A nanobody against a Lactobacillales eL8/eL30/eS12/Gadd45 domain protein

The target is a ribosomal protein eL8/eL30/eS12/Gadd45 domain-containing protein from Lactobacillales.

Target sequence: MIDQTQRALNLIGLSLKAGKLIMGEGLVLAALRQHKLHLVIVAADASDGTRRMLTSKSASYQTPIIEAFSKEAIDQALGRPRTILGVTDVGFAKRLIALLNTQGA

Starting nanobody, numbered sequentially along the chain: EVQLVESGGGLVQAGGSLRLSCAASGFTVSGNNMYWYRQAPGKEREWVAAILRSGNTYYADSVKGRFTISRDNSKNTVYLQMNSLKPEDTAVYYCNVQLFRGGYSVEFYWGQGTQVTVSS

Modelled complex:
Amino acid sequence: MIDQTQRALNLIGLSLKAGKLIMGEGLVLAALRQHKLHLVIVAADASDGTRRMLTSKSASYQTPIIEAFSKEAIDQALGRPRTILGVTDVGFAKRLIALLNTQGA
Amino acid sequence: EVQLVESGGGLVQAGGSLRLSCAASGFTVSGNNMYWYRQAPGKEREWVAAILRSGNTYYADSVKGRFTISRDNSKNTVYLQMNSLKPEDTAVYYCNVQLFRGGYSVEFYWGQGTQVTVSS
């Protein structure tokens, strides 16, 4: 069986192909301000400044945030070494939350 | 049922310290994103600090270096240690959770708040 982290990475790839994933600081922040995001994912190895900024902004806009994956894992899944992802579709967001929320369960 | 109960507020002189507590029931603090917010009279509620599921902590610029968020998993409680208090820290302080319950959704719950008054 594929583990939950790999299932989540596969789903990230599908969300990108479906046009439901925004990548990078500028685009994600713009989408946050417009209330277009249902989930923010920040790579666990993103800089302290990046993680603080997104924690602050996601809290201000009451948008869920999860610290997950590495830049390397995202690069392998998407072909791009991104640390900041925004999910614009509620269905994909719910499934990603379910997969990533089972840590320790 | 989910409950958040803040305590530890009060009147303190500028330069003093207080520790706020947020006792949680109905969920575990370690599995969820926990936040402190505050609302001063006539102002919008503003974010103060966070402790995320990862254990990582984050602070608003206005309190960084003076406030410390922490959690005690055995007591299912989140704390806000507030040092070097200033009159502008006067506000009602609220505990908040982004609750990852049910496997599919994130729910947000608020406590009733605790008053902090810093006199000059």
């Amino acid at each position: 069986m594929i583990d939950q982290t790999q299932r989540a990475l596969n789903l990230i790839g599908l969300s990108l192909k479906a046009g439901k994933l925004i990548m990078g600081e500028g685009l994600v922040l713009a989408a946050l301000r417009q209330h277009k995001l249902h989930l923010v994912i920040v790579a666990a190895d993103a800089s302290d400044g990046t993680r603080r900024m997104l924690t602050s902004k996601s809290a201000s806009y009451q948008t869920p945030i999860i610290e997950a994956f590495s830049k390397e894992a995202i690069d392998q899944a998407l072909g791009r070494p991104r640390t900041i992802l925004g999910v614009t579709d509620v269905g994909f967001a719910k499934r990603l939350i379910a997969l990533l929320n089972t840590q320790g369960a | 049922e989910v409950q958040l109960v803040e305590s530890g507020g009060g009147l303190v002189q500028a330069g003093g310290s207080l520790r706020l507590s947020c006792a949680a029931s109905g969920f575990t603090v370690s599995g969820n994103n926990m936040y402190w917010y505050r609302q001063a009279p006539g102002k919008e509620r503003e974010w103060v600090a966070a402790i995320l599921r990862s254990g990582n902590t984050y602070y608003a610029d206005s309190v960084k270096g003076r406030f410390t968020i922490s959690r005690d998993n055995s007591k299912n409680t989140v704390y806000l240690q507030m040092n070097s208090l200033k009159p502008e820290d006067t506000a009602v302080y609220y505990c908040n959770v982004q609750l990852f319950r049910g496997g599919y959704s994130v729910e947000f719950y608020w406590g009733q708040g605790t008053q902090v008054t810093v006199s000059s």

All structures and binding outcomes here are computed predictions, and none has been checked by experiment.

The first variant changes the binder by Ser54→Lys, Tyr58→Glu and Phe108→Leu, which together seem to diminish predicted affinity greatly. In the starting binder's CDR2 loop, Ser54 and Tyr58 hydrogen-bond to target Glu67. The tyrosine also bonds to target Arg51 and lies against Arg52 and Thr55, while binder Phe108, in CDR3, rests on target Gln62 and Pro64. The variant cannot be placed reliably on the target, so the starting design remains the incumbent, the best so far.

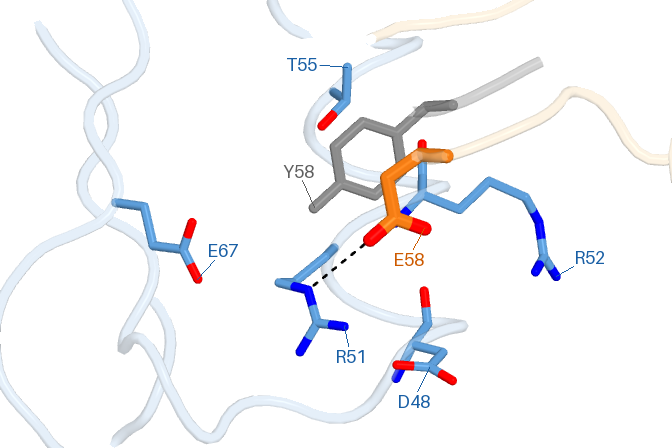
Tyr58→Glu, with the old side chain gray, the new one orange, and target Asp48, Arg51, Arg52, Thr55 and Glu67 blue. Dashes in these pictures mark polar contacts in a single prediction; the discussion ignores those that don't recur across predictions.

With Arg53→Thr and Gln98→Ile, predicted binding improves. Threonine keeps the hydrogen bond to target Asn101 and adds packing there, while isoleucine settles against target Gln62 and Pro64, which glutamine only grazed. Binder Phe100 and Gly103 gain contacts with target Lys94, although some contacts elsewhere lapse. The credit cannot be divided, and both changes are carried forward.

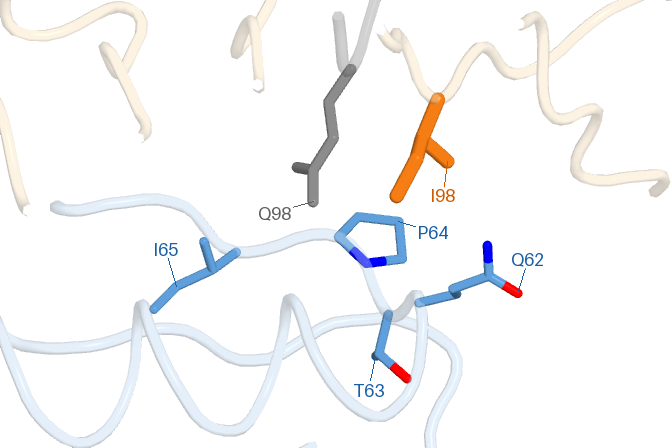
Gln98→Ile beside target Gln62, Thr63, Pro64 and Ile65.

On the predicted evidence, Leu52→Phe with Gly103→Ala is a large loss for binding. Phenylalanine retains leucine's packing against target Ile65 and Glu67 and also reaches Thr55. Alanine gives up the hydrogen bond from the glycine backbone to target Lys94. The ring may be too bulky, or the loop may need glycine's flexibility. Neither change is kept.

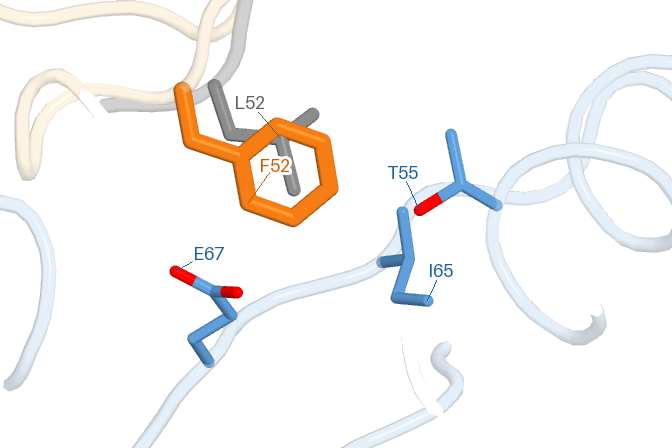
Leu52→Phe beside target Thr55, Ile65 and Glu67.

For the variant with Tyr58→Asp and Phe108→Leu, the computed strength of binding shrinks sharply, and no dependable structure of the complex emerges. Aspartate is probably too short to replace a ring that spans target Arg51, Arg52, Thr55 and Glu67. Leucine again replaces the ring beside target Gln62, however, so the two effects remain entangled.

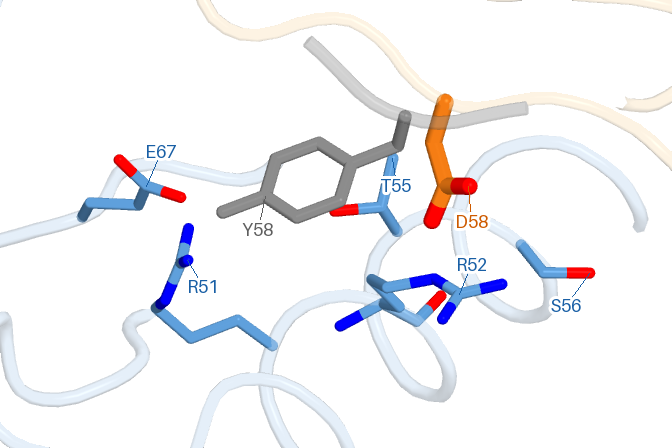
Tyr58→Asp with target Arg51, Arg52, Thr55, Ser56 and Glu67.

Next to the incumbent, the variant with Tyr59→Asp and Val106→Ile is predicted to bind better. Where tyrosine only brushed target Arg52, the negatively charged aspartate forms a salt bridge and adds a hydrogen bond from its backbone. Isoleucine just reaches target His38 and Pro64, whereas valine had no lasting contact in the incumbent. Either could contribute, and both are adopted.

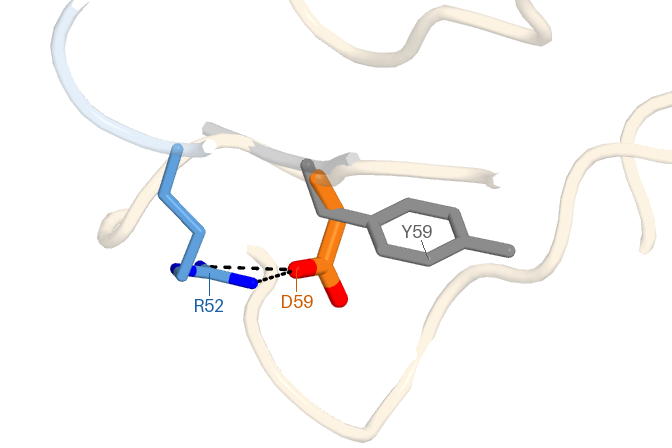
Tyr59→Asp beside target Arg52.

The combination of Asp59→Trp, Phe100→Leu and Gly102→Glu roughly matches the incumbent in predicted binding. The salt bridge to target Arg52 disappears, and neither tryptophan nor glutamate finds a stable partner. Leucine preserves phenylalanine's packing against target Lys94 and Ile97 but misses Pro64. Apparently neither the bridge nor the ring is indispensable, though the incumbent is retained.

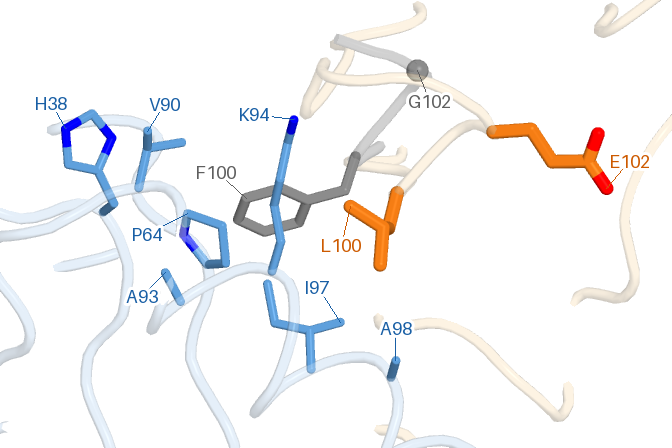
Phe100→Leu and Gly102→Glu with target residues including Pro64, Lys94 and Ile97.

Together, Thr53→Arg, Asp59→Tyr and Phe108→Trp seem to diminish modelled affinity. Arginine hydrogen-bonds to target Asn101 and the Leu100 backbone, and tryptophan trades packing against target Gln62 for a bond to its backbone. Tyrosine forfeits the bridge to target Arg52, and packing elsewhere against target Glu67 and Lys94 recedes. The new bonds apparently fail to repay these losses.

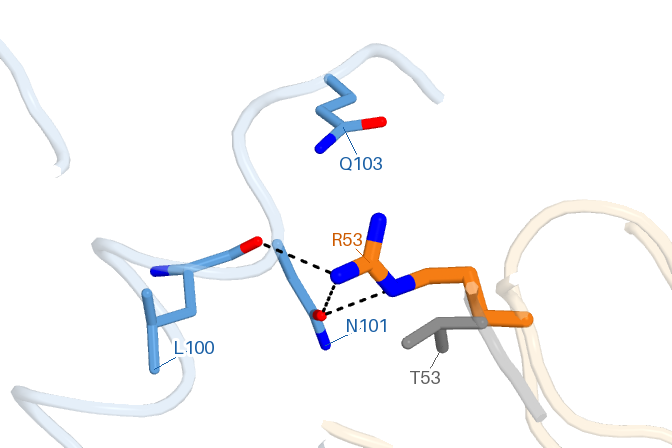
Thr53→Arg beside target Leu100, Asn101 and Gln103.

With Asn56→Lys, Asp59→Tyr and Arg101→Glu, predicted binding weakens greatly. Lysine replaces asparagine's hydrogen bond to target Glu67 with a salt bridge, but brings its positive charge close to target Arg51. Binder Ser54 loses its bond to Glu67, the bridge to target Arg52 goes, and the new glutamate makes no lasting contact. Repulsion and a disturbed hydrogen-bond network are plausible causes.

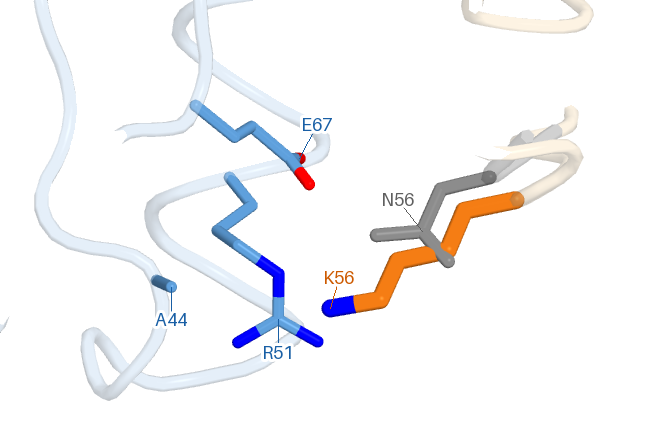
Asn56→Lys with target Ala44, Arg51 and Glu67.

As modelled, Phe100→Leu with Phe108→Gln is close to a non-event for binding. Leucine keeps contact with target Lys94 while relinquishing Pro64 and Ile97. Glutamine lies against target Gln62 as the ring did, and its amide adds a hydrogen bond. Both changes may be harmless, or they may offset each other. Neither is adopted here.

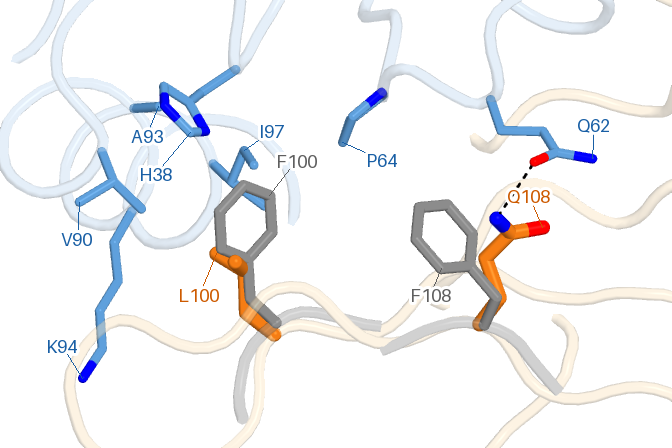
Phe100→Leu and Phe108→Gln with target residues including Gln62, Pro64, Lys94 and Ile97.

For the variant with Tyr35→Trp and Asn56→Tyr, the expected strength of binding falls steeply. In the incumbent, Tyr35 of CDR1 rests on target Ala59, and Asn56 bonds to target Glu67. Both replacements are larger and may crowd the interface, but the modelled complex is too uncertain to show their contacts.

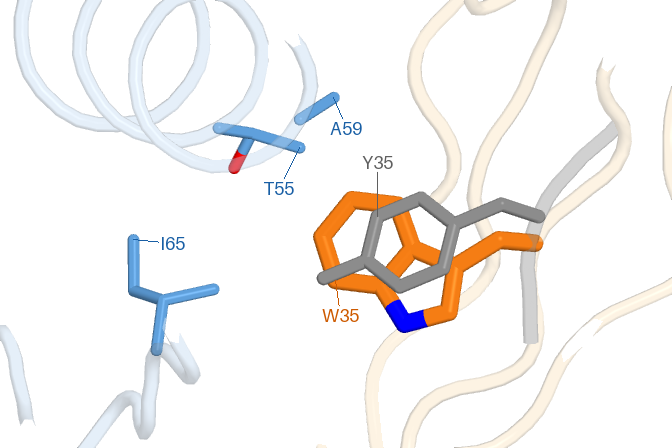
Tyr35→Trp beside target Thr55, Ala59 and Ile65.

Compared with the incumbent, the variant with Thr53→Arg and Ile98→Gln is predicted to bind worse. Arginine reaches the backbone of target Leu100, but glutamine only skims the target from Gln62 to Ile65, and binder Asn56 and Tyr58 lose packing against target Glu67. Restoring these two starting residues supports the earlier gain from the pair without separating its members.

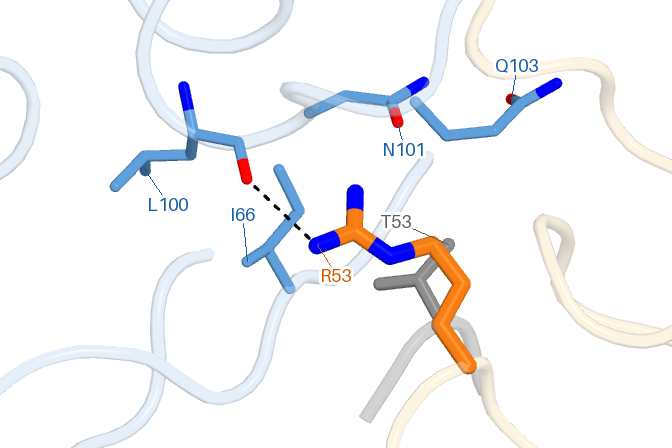
Thr53→Arg with target Ile66, Leu100, Asn101 and Gln103.

The combination of Asn56→Arg, Ile106→Phe and Phe108→Trp underperforms the incumbent in predicted binding. Arginine, like lysine before it, pairs with target Glu67 at the price of approaching the positive Arg51. The new phenylalanine covers target His38, Pro64 and Ile97, but binder Phe100 loses the latter two, suggesting that the rings compete for one surface. Tryptophan's bond to the target Gln62 backbone does not rescue the variant.

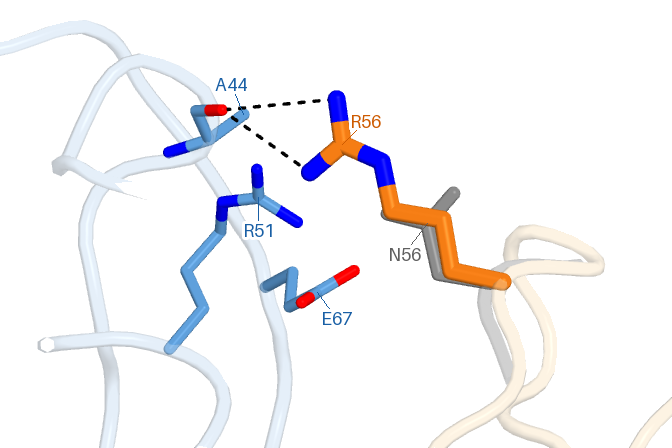
Asn56→Arg beside target Ala44, Arg51 and Glu67.

Ala50→Thr and Thr53→Arg seem to diminish computed affinity severely. Both add packing, threonine against target Thr55 and arginine against target Ile66 and Asn101. Their binder neighbours lose it or more: Leu52 leaves target Ile65, while Ser54 loses its hydrogen bond and Asn56 its packing at target Glu67. The added bulk may unseat CDR2.

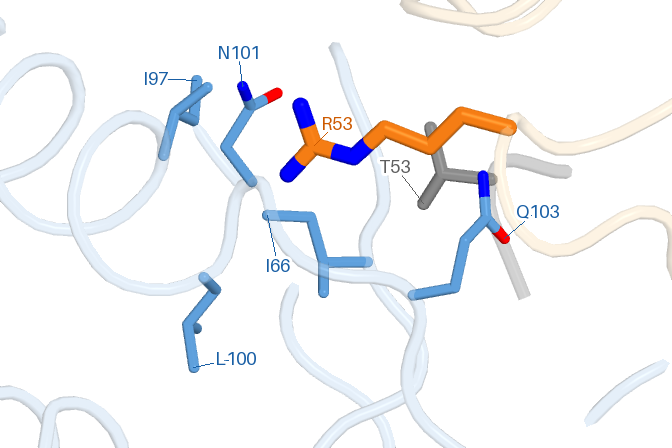
Thr53→Arg with target Ile66, Ile97, Leu100, Asn101 and Gln103.

With Ile98→Gln, Ile106→Met and Phe108→Gln, predicted binding improves. Both glutamines hydrogen-bond to the backbone of target Gln62, a residue their predecessors could only lean against. Flexible methionine settles on target Pro64, which isoleucine scarcely reached. Each glutamine has already appeared in a variant that brought no gain, so the benefit may depend on the combination. All three enter the incumbent.

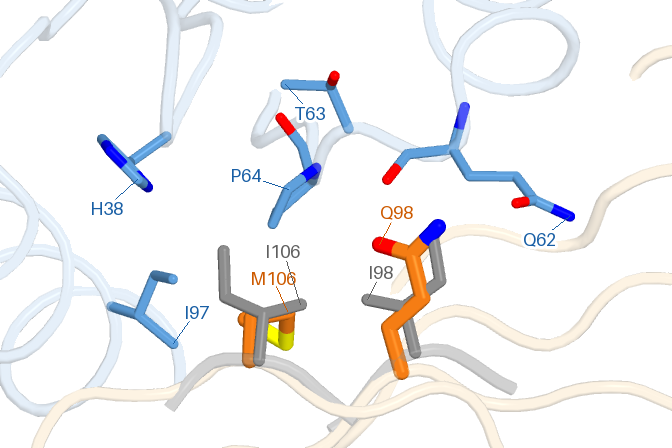
Ile98→Gln and Ile106→Met with target His38, Gln62, Thr63, Pro64 and Ile97.

Judged by the prediction, Leu52→Tyr with Tyr104→Gln is a heavy loss for binding. Binder position 104 merely grazes target Val90 before and after. The new tyrosine keeps leucine's contacts and bonds to target Thr55, but binder Ser54 loses its bond to target Glu67. Both aromatic replacements of Leu52 accompany large losses, which suggests limited room, although neither is tested alone.

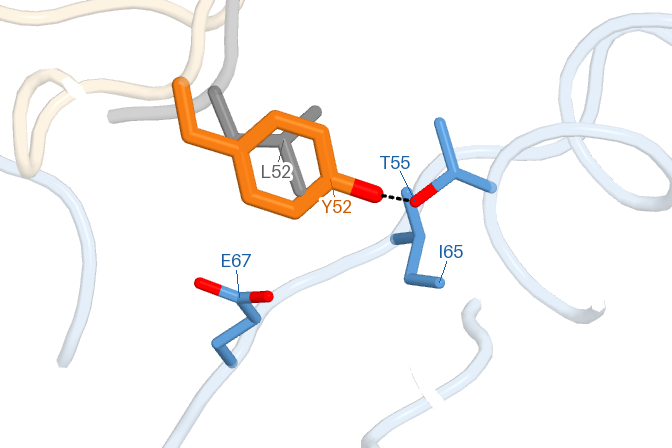
Leu52→Tyr beside target Thr55, Ile65 and Glu67.

For the variant with Tyr58→Arg and Met106→Ile, the modelled strength of binding shrinks drastically, leaving no trustworthy bound arrangement. Isoleucine served near target Pro64 in an earlier incumbent, so suspicion falls mainly on arginine. It removes the tyrosine ring and would put a positive charge beside target Arg51 and Arg52.

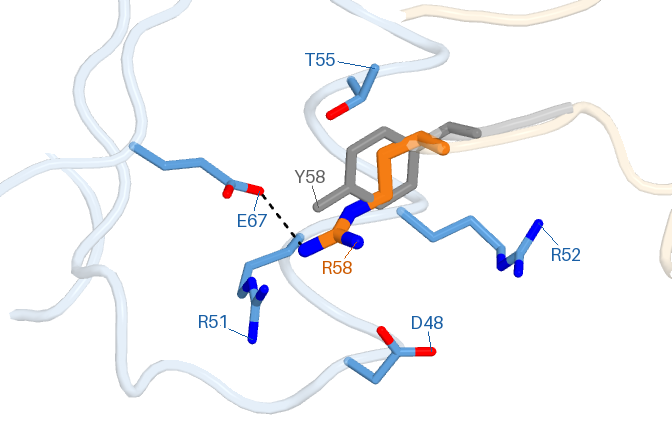
Tyr58→Arg with target Asp48, Arg51, Arg52, Thr55 and Glu67.

Next to the incumbent, the variant with Ser54→Ala and Asn56→Asp is expected to bind far worse. Each change removes a hydrogen-bond donor to target Glu67. Aspartate gains a salt bridge with target Arg51 but sits near the equally negative Glu67, mirroring the difficulty with lysine and arginine. Between opposite charges, a neutral amide appears to be the better fit.

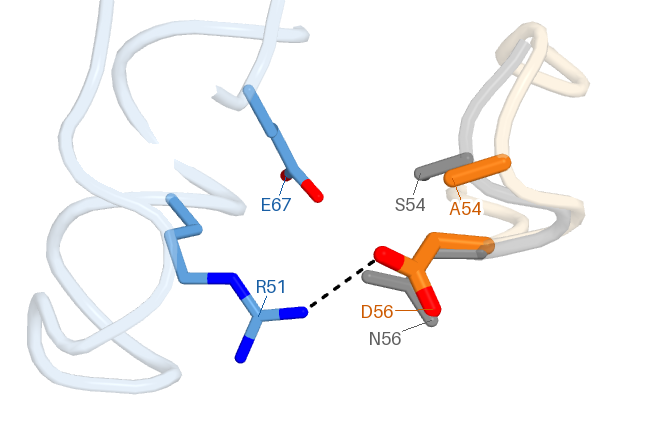
Asn56→Asp and Ser54→Ala beside target Arg51 and Glu67.

The pair Thr53→Ser and Tyr58→Lys falls far below the incumbent in predicted binding, and its position on the target is unresolved. Serine retains a hydroxyl that could bond to target Asn101, whereas lysine offers neither tyrosine's flat ring nor its hydroxyl. Losing the tyrosine is the likelier cause, consistent with every other replacement at that position.

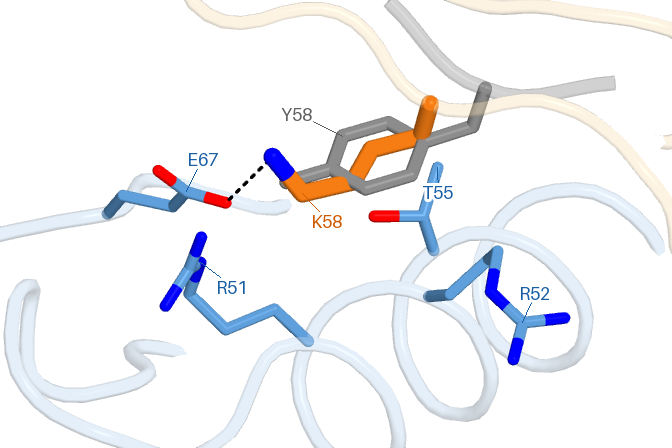
Tyr58→Lys with target Arg51, Arg52, Thr55 and Glu67.

Ser54→Asp and Phe100→Ile seem to diminish predicted affinity greatly. Aspartate exchanges serine's hydrogen bond to target Glu67 for a close approach of two negative charges. Isoleucine keeps contact with target Ile97 but loses the ring's reach to Val90 and Lys94. Since leucine was tolerated at binder position 100, repulsion is the more probable cause, though reduced packing may contribute.

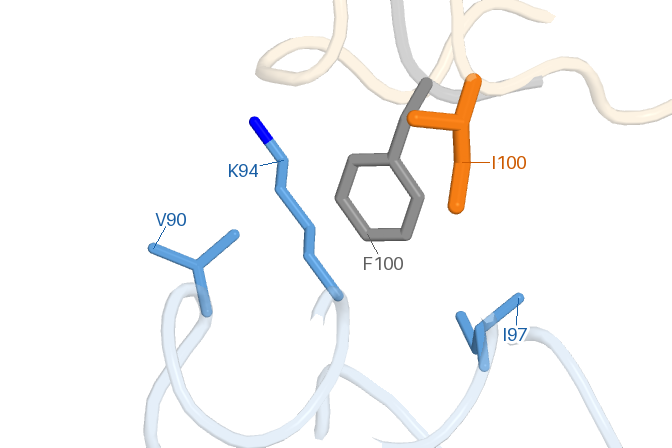
Phe100→Ile beside target Val90, Lys94 and Ile97.

The best design overall is the incumbent formed by Ile98→Gln, Ile106→Met and Phe108→Gln. It differs from the start by Arg53→Thr, Tyr59→Asp, Val106→Met and Phe108→Gln, position 98 having returned to glutamine. Its predicted binding is far better than the starting design's, and its interface is modelled with confidence.

Final sequence: EVQLVESGGGLVQAGGSLRLSCAASGFTVSGNNMYWYRQAPGKEREWVAAILTSGNTYDADSVKGRFTISRDNSKNTVYLQMNSLKPEDTAVYYCNVQLFRGGYSMEQYWGQGTQVTVSS

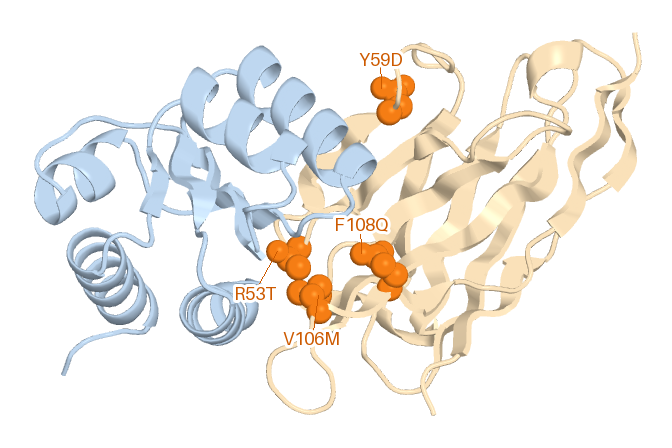
The whole final complex, with the target pale blue, the binder pale orange and the side chains that differ from the start as orange spheres.

Against this target, the predictions favor a binder whose CDR2 meets target Glu67 with neutral hydrogen-bond donors: Ser54, Asn56 and Tyr58. The tyrosine also covers the target helix at Arg51, Arg52 and Thr55, and every variant that puts a charge in its place fares far worse. Nearby, the binder does best with modest side chains in Ala50, Leu52 and Thr53. Binder Asp59 can pair with target Arg52, although that bridge appears dispensable. Binder Asn33, Tyr35, Tyr37 and Trp47 retain their starting contacts around target Ser56, Ala59 and Ile65, and are largely unexplored.

In CDR3 the predictions allow more latitude. They favor binder Gln98 and Gln108 bonding to the target Gln62 backbone, in combination with Met106 against target Pro64. A hydrophobic residue at binder position 100 suits the target helix near Lys94 and Ile97, with binder Gly103 supplying a backbone bond to Lys94. They disfavor charge at binder positions 54, 56 and 58, aromatic rings at 52 and arginine at 53. These preferences are inferred from changes made in groups, but they point the same way: added contacts seldom help when they disturb the network around target Glu67.